The target is the phosphoenolpyruvate-dependent sugar phosphotransferase system protein EIIA 2, from Bacillota.

Target sequence: MFERGDLYMSETAIESLFDPKIVYVSSGTTRQAVFKEVADDLVAKGYVKDNFLDNLNSREDAYPTGMDLSVVGSQYPNVAIPHTEANFVYKRRIVPVKLAHPVEFHNMINPTQTMTVRFLFMILNNDPEGQANVLAEIMEFLTHTPWDSLQHLFASDSPEEIFDFLSTNFDEK

Starting minibinder sequence: NIEELKKKLKKLKKKMKKEIKKLKKKIIKAKESGEDEKEIEDIREEFEFIMKYFMMLIMLAEKRIKKNEKKKKKKKKKKKKQ

Predicted complex (target, then binder):
């Protein structure tokens, strides 16, 4: 009971959302190629079940996760937050994926509209009560991080730099 | 410019209200069609993603409006001093 539900666990849980072993810079040019590259590695490392990729693709097809941030300001790149049902995931993580090339996604609030994204926050959640807390933390990070800092994250091609930035800045308020 | 951002903010809030109406209709239709509870819960979960996305966009827009208004105040005070 007290190993995972105590108040001090919330502070350490922020650190456990990111893992330096699952941060990617992908040269894939299609959503399907990027998803396969990342999912195969996540399976090999024991983070997700063998059929995770199938659900990741079918969920993105049915419920697109592209986020057009340019409506707030032209300097914001578009991102996506791909996710699955909880029963495909063994560990609760955010998997950052820098895209070396623009990749086509569909707009979450206008699903027939295509957009190109440059960064993914792939959500691994095994909590059957849903993914709202992980999503809320991503949103808080994006809204509270100064653009001058955030642009360096999006421009980085180093998984180590991406990990260091996110693990350091994700819990700041 | 700040006036353009205020216009975008107003449009975002209006679109969010439209999406809430669409969700209500989608839930009603799913229940009337006899969809199981898992399908209804999937619809609700994805709606929560949509709402949080709207909230993020609204917060970003408001943050930039506040930052711009704060800079205007500092420039005004500097100008009036000399």
């Amino acid at each position: 009971m007290f190993e995972r539900g105590d108040l001090y666990m919330s502070e350490t849980a922020i650190e456990s959302l990111f893992d330096p072993k699952i941060v990617y810079v992908s040269s894939g040019t299609t959503r399907q190629a990027v998803f396969k590259e990342v999912a195969d590695d996540l399976v090999a490392k024991g983070y997700v079940k063998d059929n995770f990729l199938d659900n990741l693709n079918s969920r993105e097809d049915a419920y697109p996760t592209g986020m057009d941030l340019s409506v707030v300001g032209s300097q914001y790149p578009n991102v996506a937050i791909p996710h699955t049902e909880a029963n495909f995931v063994y560990k609760r993580r955010i998997v950052p994926v820098k895209l070396a090339h623009p990749v086509e996604f569909h707009n979450m609030i206008n699903p027939t509209q295509t957009m190109t994204v440059r960064f993914l926050f792939m959500i691994l959640n095994n909590d059957p009560e849903g993914q709202a807390n992980v999503l809320a933390e991503i949103m808080e990070f994006l809204t509270h991080t100064p653009w001058d800092s955030l642009q360096h994250l999006f421009a980085s091609d180093s998984p180590e730099e991406i990990f260091d930035f996110l693990s350091t800045n994700f819990d700041e308020k | 410019n700040i006036e353009e951002l205020k216009k975008k903010l107003k449009k975002l809030k209006k679109k969010m209200k439209k999406e809430i109406k669409k969700l209500k209709k989608k839930i009603i239709k799913a229940k009337e069609s006899g969809e199981d509870e898992k399908e209804i819960e999937d619809i609700r979960e994805e709606f929560e993603f949509i709402m949080k996305y709207f909230m993020m966009l609204i917060m970003l827009a408001e943050k930039r409006i506040k930052k711009n208004e704060k800079k205007k105040k500092k420039k005004k005070k500097k100008k009036k001093k000399q």

All structures and binding outcomes described here are computed predictions, and none comes from an experiment.

The first design makes the swaps E48D+F49Q+K63R in the starting binder, which serves as the parent. On the binder's second helix, E48 rests against target A132, F49 sits among target I81, H83, I123, Q131 and L135, and K63 hydrogen-bonds to the backbone of target T143. Computed binding goes down. Q49 keeps only target L135 and a hydrogen bond to H83, D48 has no stable partner, and R63 preserves the backbone bond. Removing an aromatic ring from a largely hydrophobic pocket is the likeliest cost, though the swaps are not tested separately.

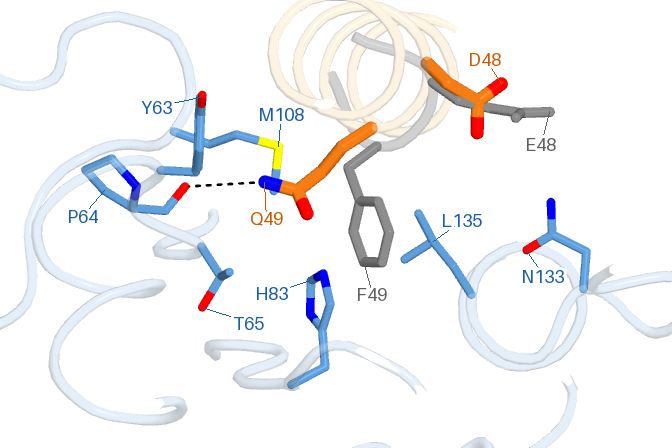
F49Q and E48D, with old side chains in gray, new ones in orange and target residues, including H83, M108 and L135, in blue. Each close-up shows one of several predicted models, with close polar atoms joined by dashes; the text follows the consensus of the predictions, so the two can differ.

Y53W+F54H changes two neighbouring aromatics. Binder Y53 lies against target M67, M108 and I109 and hydrogen-bonds to the D68 backbone, while binder F54 touches target I109. The modelled interaction gets much weaker. The binder cannot be placed reliably, so there are no new contacts to interpret. Tryptophan may fit the tyrosine site poorly, or histidine may be too polar for target I109.

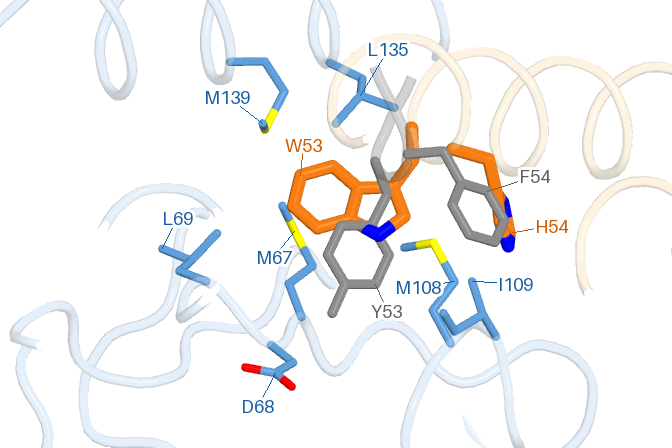
Y53W and F54H with target M67, D68, M108 and I109.

In E39S+Y53H+K63R, E39 has no regular target partner, Y53 holds the patch just described, and K63 bonds to target T143. The design underperforms badly in silico. H53 still touches target M67, M108 and I109 but lacks the bond to D68. S39 stays free, and R63 only grazes target H144. Losing the reach and hydroxyl of tyrosine is a plausible cause.

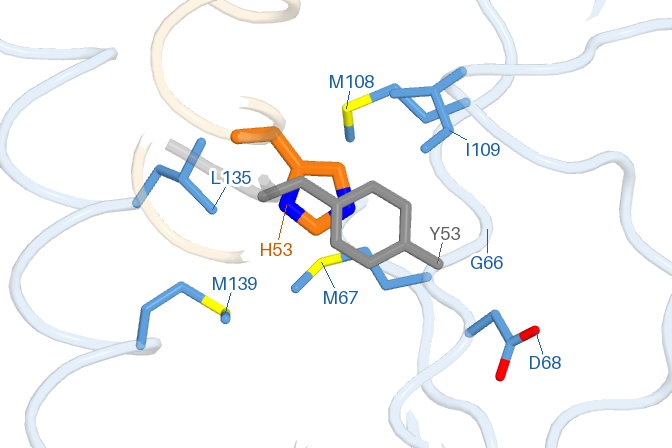
Y53H among target M67, D68, M108 and I109.

E45R+E46R+L60Q replaces two binder glutamates that form salt bridges with target R59. E45 also bonds to target Q131, E46 contacts target Y63 and H83, and L60 leans on target V72 and T143. Computed binding is essentially unchanged, and the parent stays. R45 lies against target P128, R46 hydrogen-bonds to target Y63 despite the nearby positive R59, and Q60 keeps the leucine's partners. The new contacts may offset the lost salt bridges, which appear dispensable here.

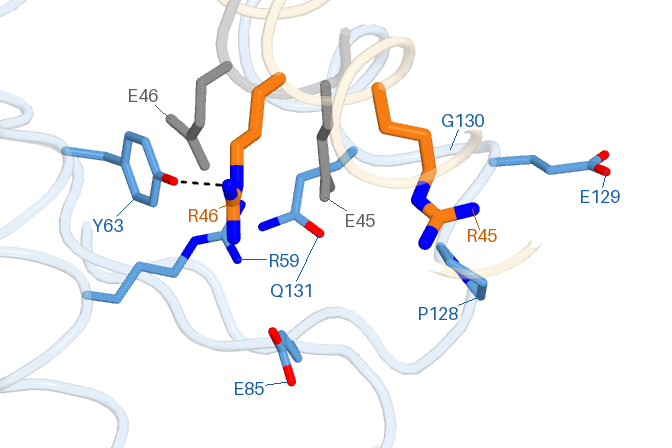
E45R and E46R near target R59, Y63 and P128.

Next comes D42N+K81D. Binder D42 pairs with target R59 but also sits near the negative target E85, and binder K81 makes no lasting contact. The pair is predicted to strengthen binding, and this design becomes the parent. N42 hydrogen-bonds to both target R59 and E85, while D81 remains unengaged. The neutral amide probably relieves repulsion while keeping a polar link, although a contribution from D81 cannot be excluded.

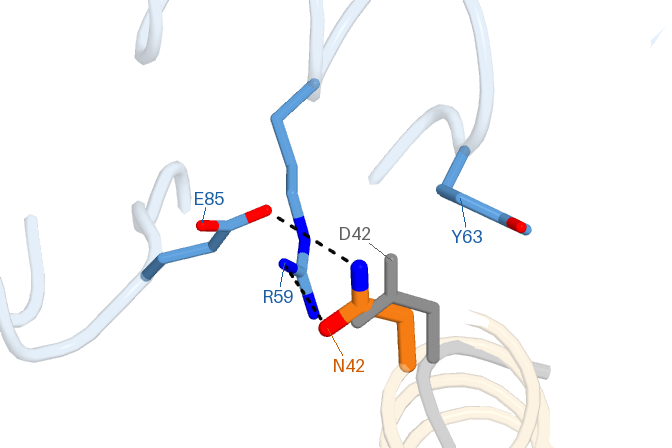
D42N with target R59, Y63 and E85.

K38E+E45Y+E48K alters three charged binder residues. K38 pairs with target E85, E45 engages target R59 and Q131, and E48 brushes target A132 and L135. The modelled interaction gets weaker. E38 has no stable contact, Y45 lies on target P128 and Q131, and K48 forms a salt bridge with target E129. The lost pairing with target E85 may outweigh these gains, but no single swap can be blamed.

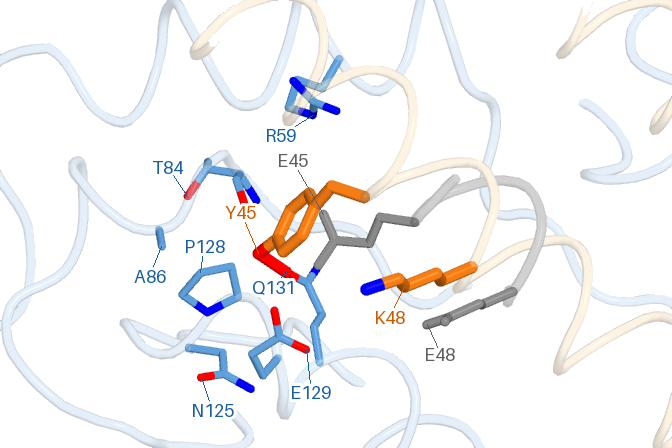
E45Y and E48K near target R59, P128, E129 and Q131.

N42E+M56K replaces the amide bonded to target R59 and E85 and a methionine lying against target M67, M139 and L142. Computed binding goes down. E42 pairs with target R59 but brings negative charge back beside E85. K56 pairs with target E140 and, of the three hydrophobic partners, keeps only M139. The new salt bridges seem not to repay the repulsion and lost packing.

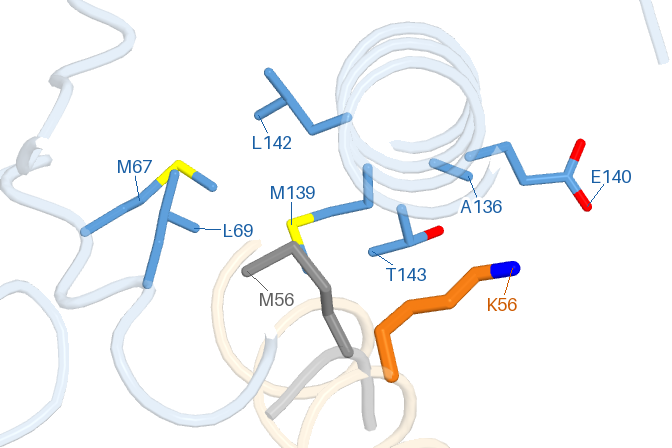
M56K among target M67, M139, E140 and L142.

N42H+R64H changes the same amide together with binder R64, which touches target V72 and bonds to its backbone. The design performs about as well as the parent in silico and is not kept. H42 rests against target E85, H64 has no regular partner, and binder L57 picks up target L69. This fits the idea that avoiding negative charge at position 42 matters more than particular hydrogen bonds.

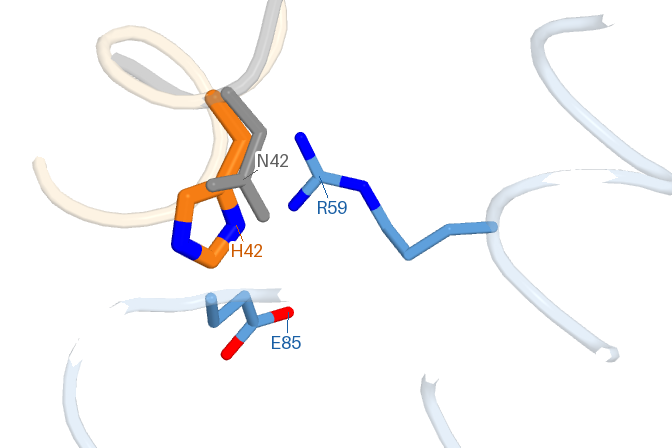
N42H with target R59 and E85.

In K38E+E46M+E48K, the old K38 pairs with target E85, E46 engages target R59, Y63 and H83, and E48 skims target A132 and L135. The combination is predicted to weaken binding. E38 now faces the like charge of target E85, M46 trades its polar bonds for packing against target Y63 and M108, and K48 touches target A132. Repulsion and lost polar bonds may both contribute, and the shared K38E+E48K pair could also account for the earlier decline with E45Y.

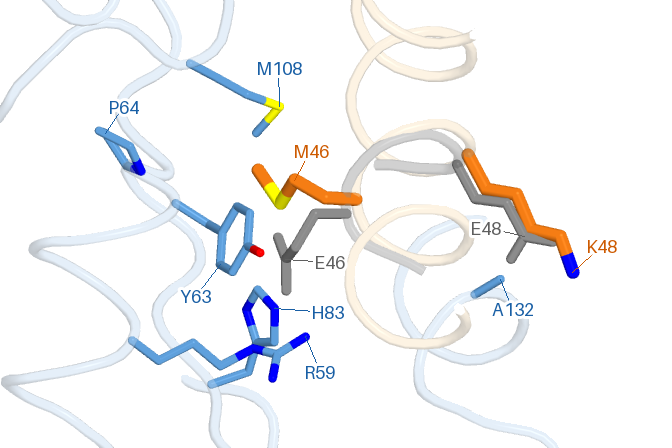
E46M and E48K near target R59, Y63, H83, M108 and A132.

L12I+N68Q involves binder L12, on the first helix and in faint contact with target V71 and I109, and binder N68, which has no regular partner. Computed binding holds level, and the parent is retained. Neither new residue engages the target steadily, as might be expected of conservative swaps outside the core of the interface.

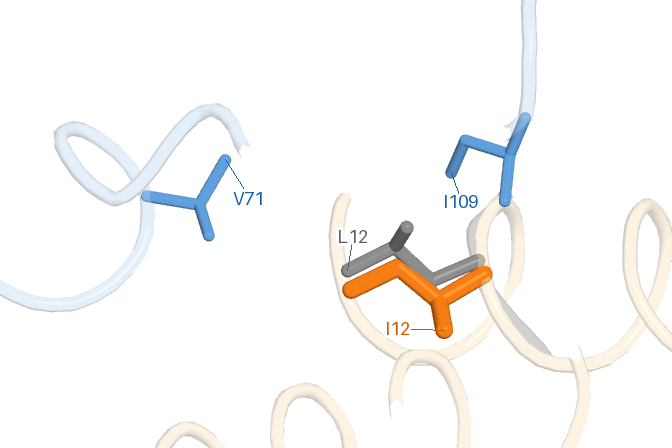
L12I with target V71 and I109.

E19M+L60I changes an unengaged glutamate on the first helix and the leucine resting on target V72 and T143. The modelled interaction gets stronger, and both swaps are carried forward. I60 adds target V71 to those partners, and M19 lightly touches target M108 and I109. Binder K8 and K26 also gain hydrogen bonds to target S70 and Y63, respectively. Fuller coverage of hydrophobic surface is a likely reason, with the share of each swap unknown.

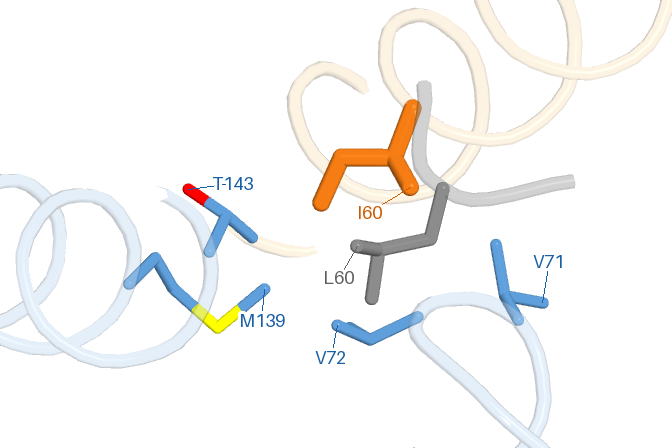
L60I among target V71, V72, M139 and T143.

In K15R+F49W, the old K15 only grazes target I109 and N110, and F49 occupies the target pocket around I81, H83, I123 and L135. Predicted binding hardly moves, so the parent stays. R15 settles against both target residues and hydrogen-bonds to N110. W49 keeps most of the pocket, adding target A132 and V134 but giving up M108. The site seems to accept a larger ring, though the extra contacts bring no evident benefit.

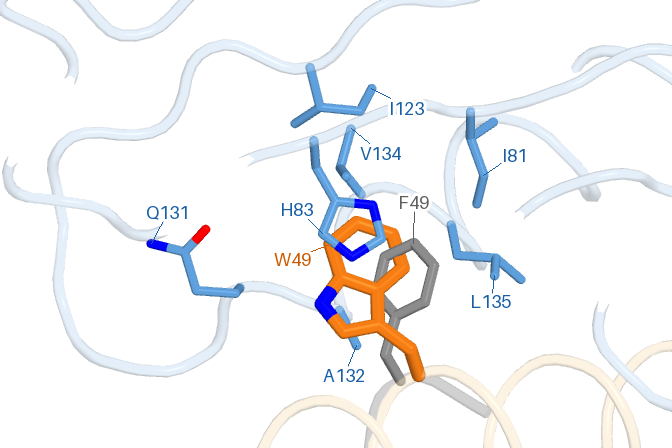
F49W among target I81, H83, I123, V134 and L135.

E45Y+F49S+Y53K replaces the glutamate paired with target R59, the pocket phenylalanine, and the tyrosine that in this parent contacts target M67, D68, M108, I109, L135 and M139. Computed binding goes down sharply. No dependable bound arrangement emerges. A small polar serine and a charged lysine probably cannot stand in for two rings on this hydrophobic surface.

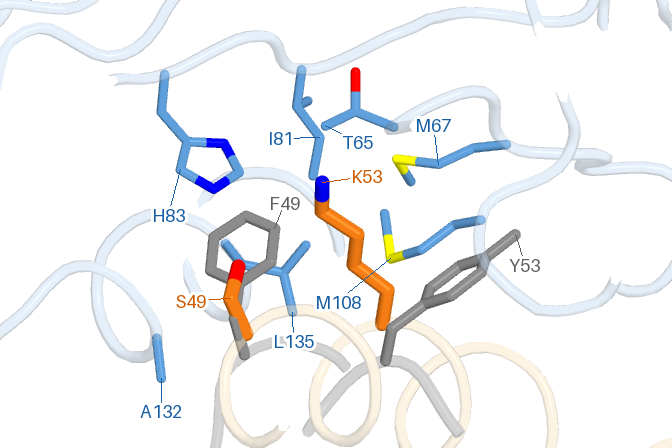
F49S and Y53K laid onto the parent's pose, with target M67, I81, H83, M108 and L135.

L12I+K15L+E45Y changes binder L12 and K15, which between them brush target V71, I109 and N110, and binder E45, which pairs with target R59. The design outperforms the parent in silico and replaces it. L15 packs against target I109 and N110, Y45 lies on target P128 and E129, and I12 remains marginal. Added nonpolar packing plausibly explains the gain. E45Y also appears in two designs that fared worse, so the accompanying swaps seem to matter.

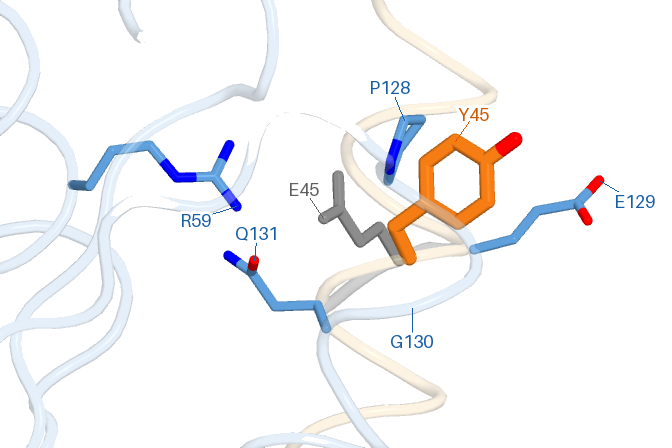
E45Y near target R59, P128, E129 and Q131.

E46R+F49I replaces the glutamate engaging target R59, Y63 and H83 and the phenylalanine in the adjacent pocket. The pair is predicted to weaken binding. The binder shifts on the target, with R46 touching only target Y63 and I49 only target M108 and L135. Because E46R was tolerated in an earlier combination, the likelier cause is that isoleucine, although hydrophobic, cannot fill the pocket as a ring does.

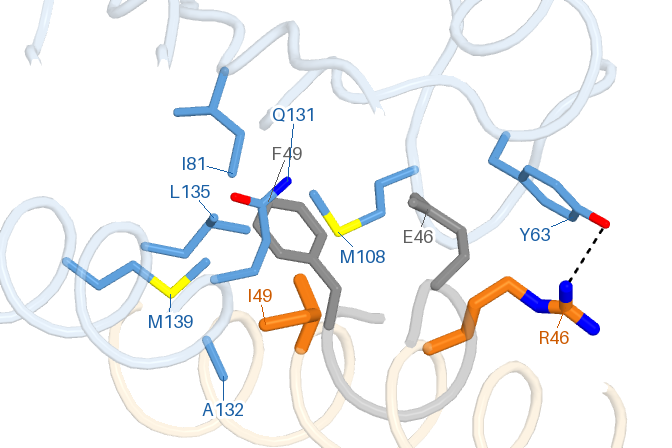
F49I and E46R with target Y63, I81, M108 and L135.

The best design overall carries L12I+K15L+E19M+D42N+E45Y+L60I+K81D. Its computed binding is far stronger than that of the starting binder, and its interface is predicted with confidence.

Final sequence: NIEELKKKLKKIKKLMKKMIKKLKKKIIKAKESGEDEKEIENIRYEFEFIMKYFMMLIMIAEKRIKKNEKKKKKKKKKKKDQ

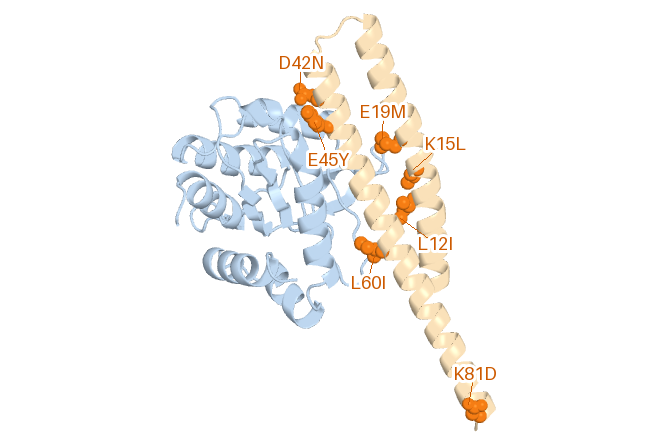
The final complex, with the target in pale blue, the binder in pale orange and side chains that differ from the start as orange spheres.

The predictions favor a binder built around two aromatic residues. Position 49 needs phenylalanine or tryptophan for the target pocket of I81, H83, I123 and L135. Position 53 does best as tyrosine, covering target M67, M108 and I109 while bonding to the D68 backbone. Around these, the favored designs spread nonpolar contact: binder M56 on target M139, I60 on target V71 and V72, L15 and M19 on target I109, and Y45 on target P128. At the polar edge, a neutral residue such as asparagine suits position 42 beside target E85. Binder E46 links target R59, Y63 and H83, though it is replaceable in one combination.

The changes to avoid, all inferred from combined swaps, are losing the ring at binder position 49, replacing Y53, placing lysine at 56, putting an acid at 42, and reversing the charges at 38 and 48 together. Extra salt bridges do not reliably raise predicted binding, whereas keeping the aromatic core and extending the packing around it fares better.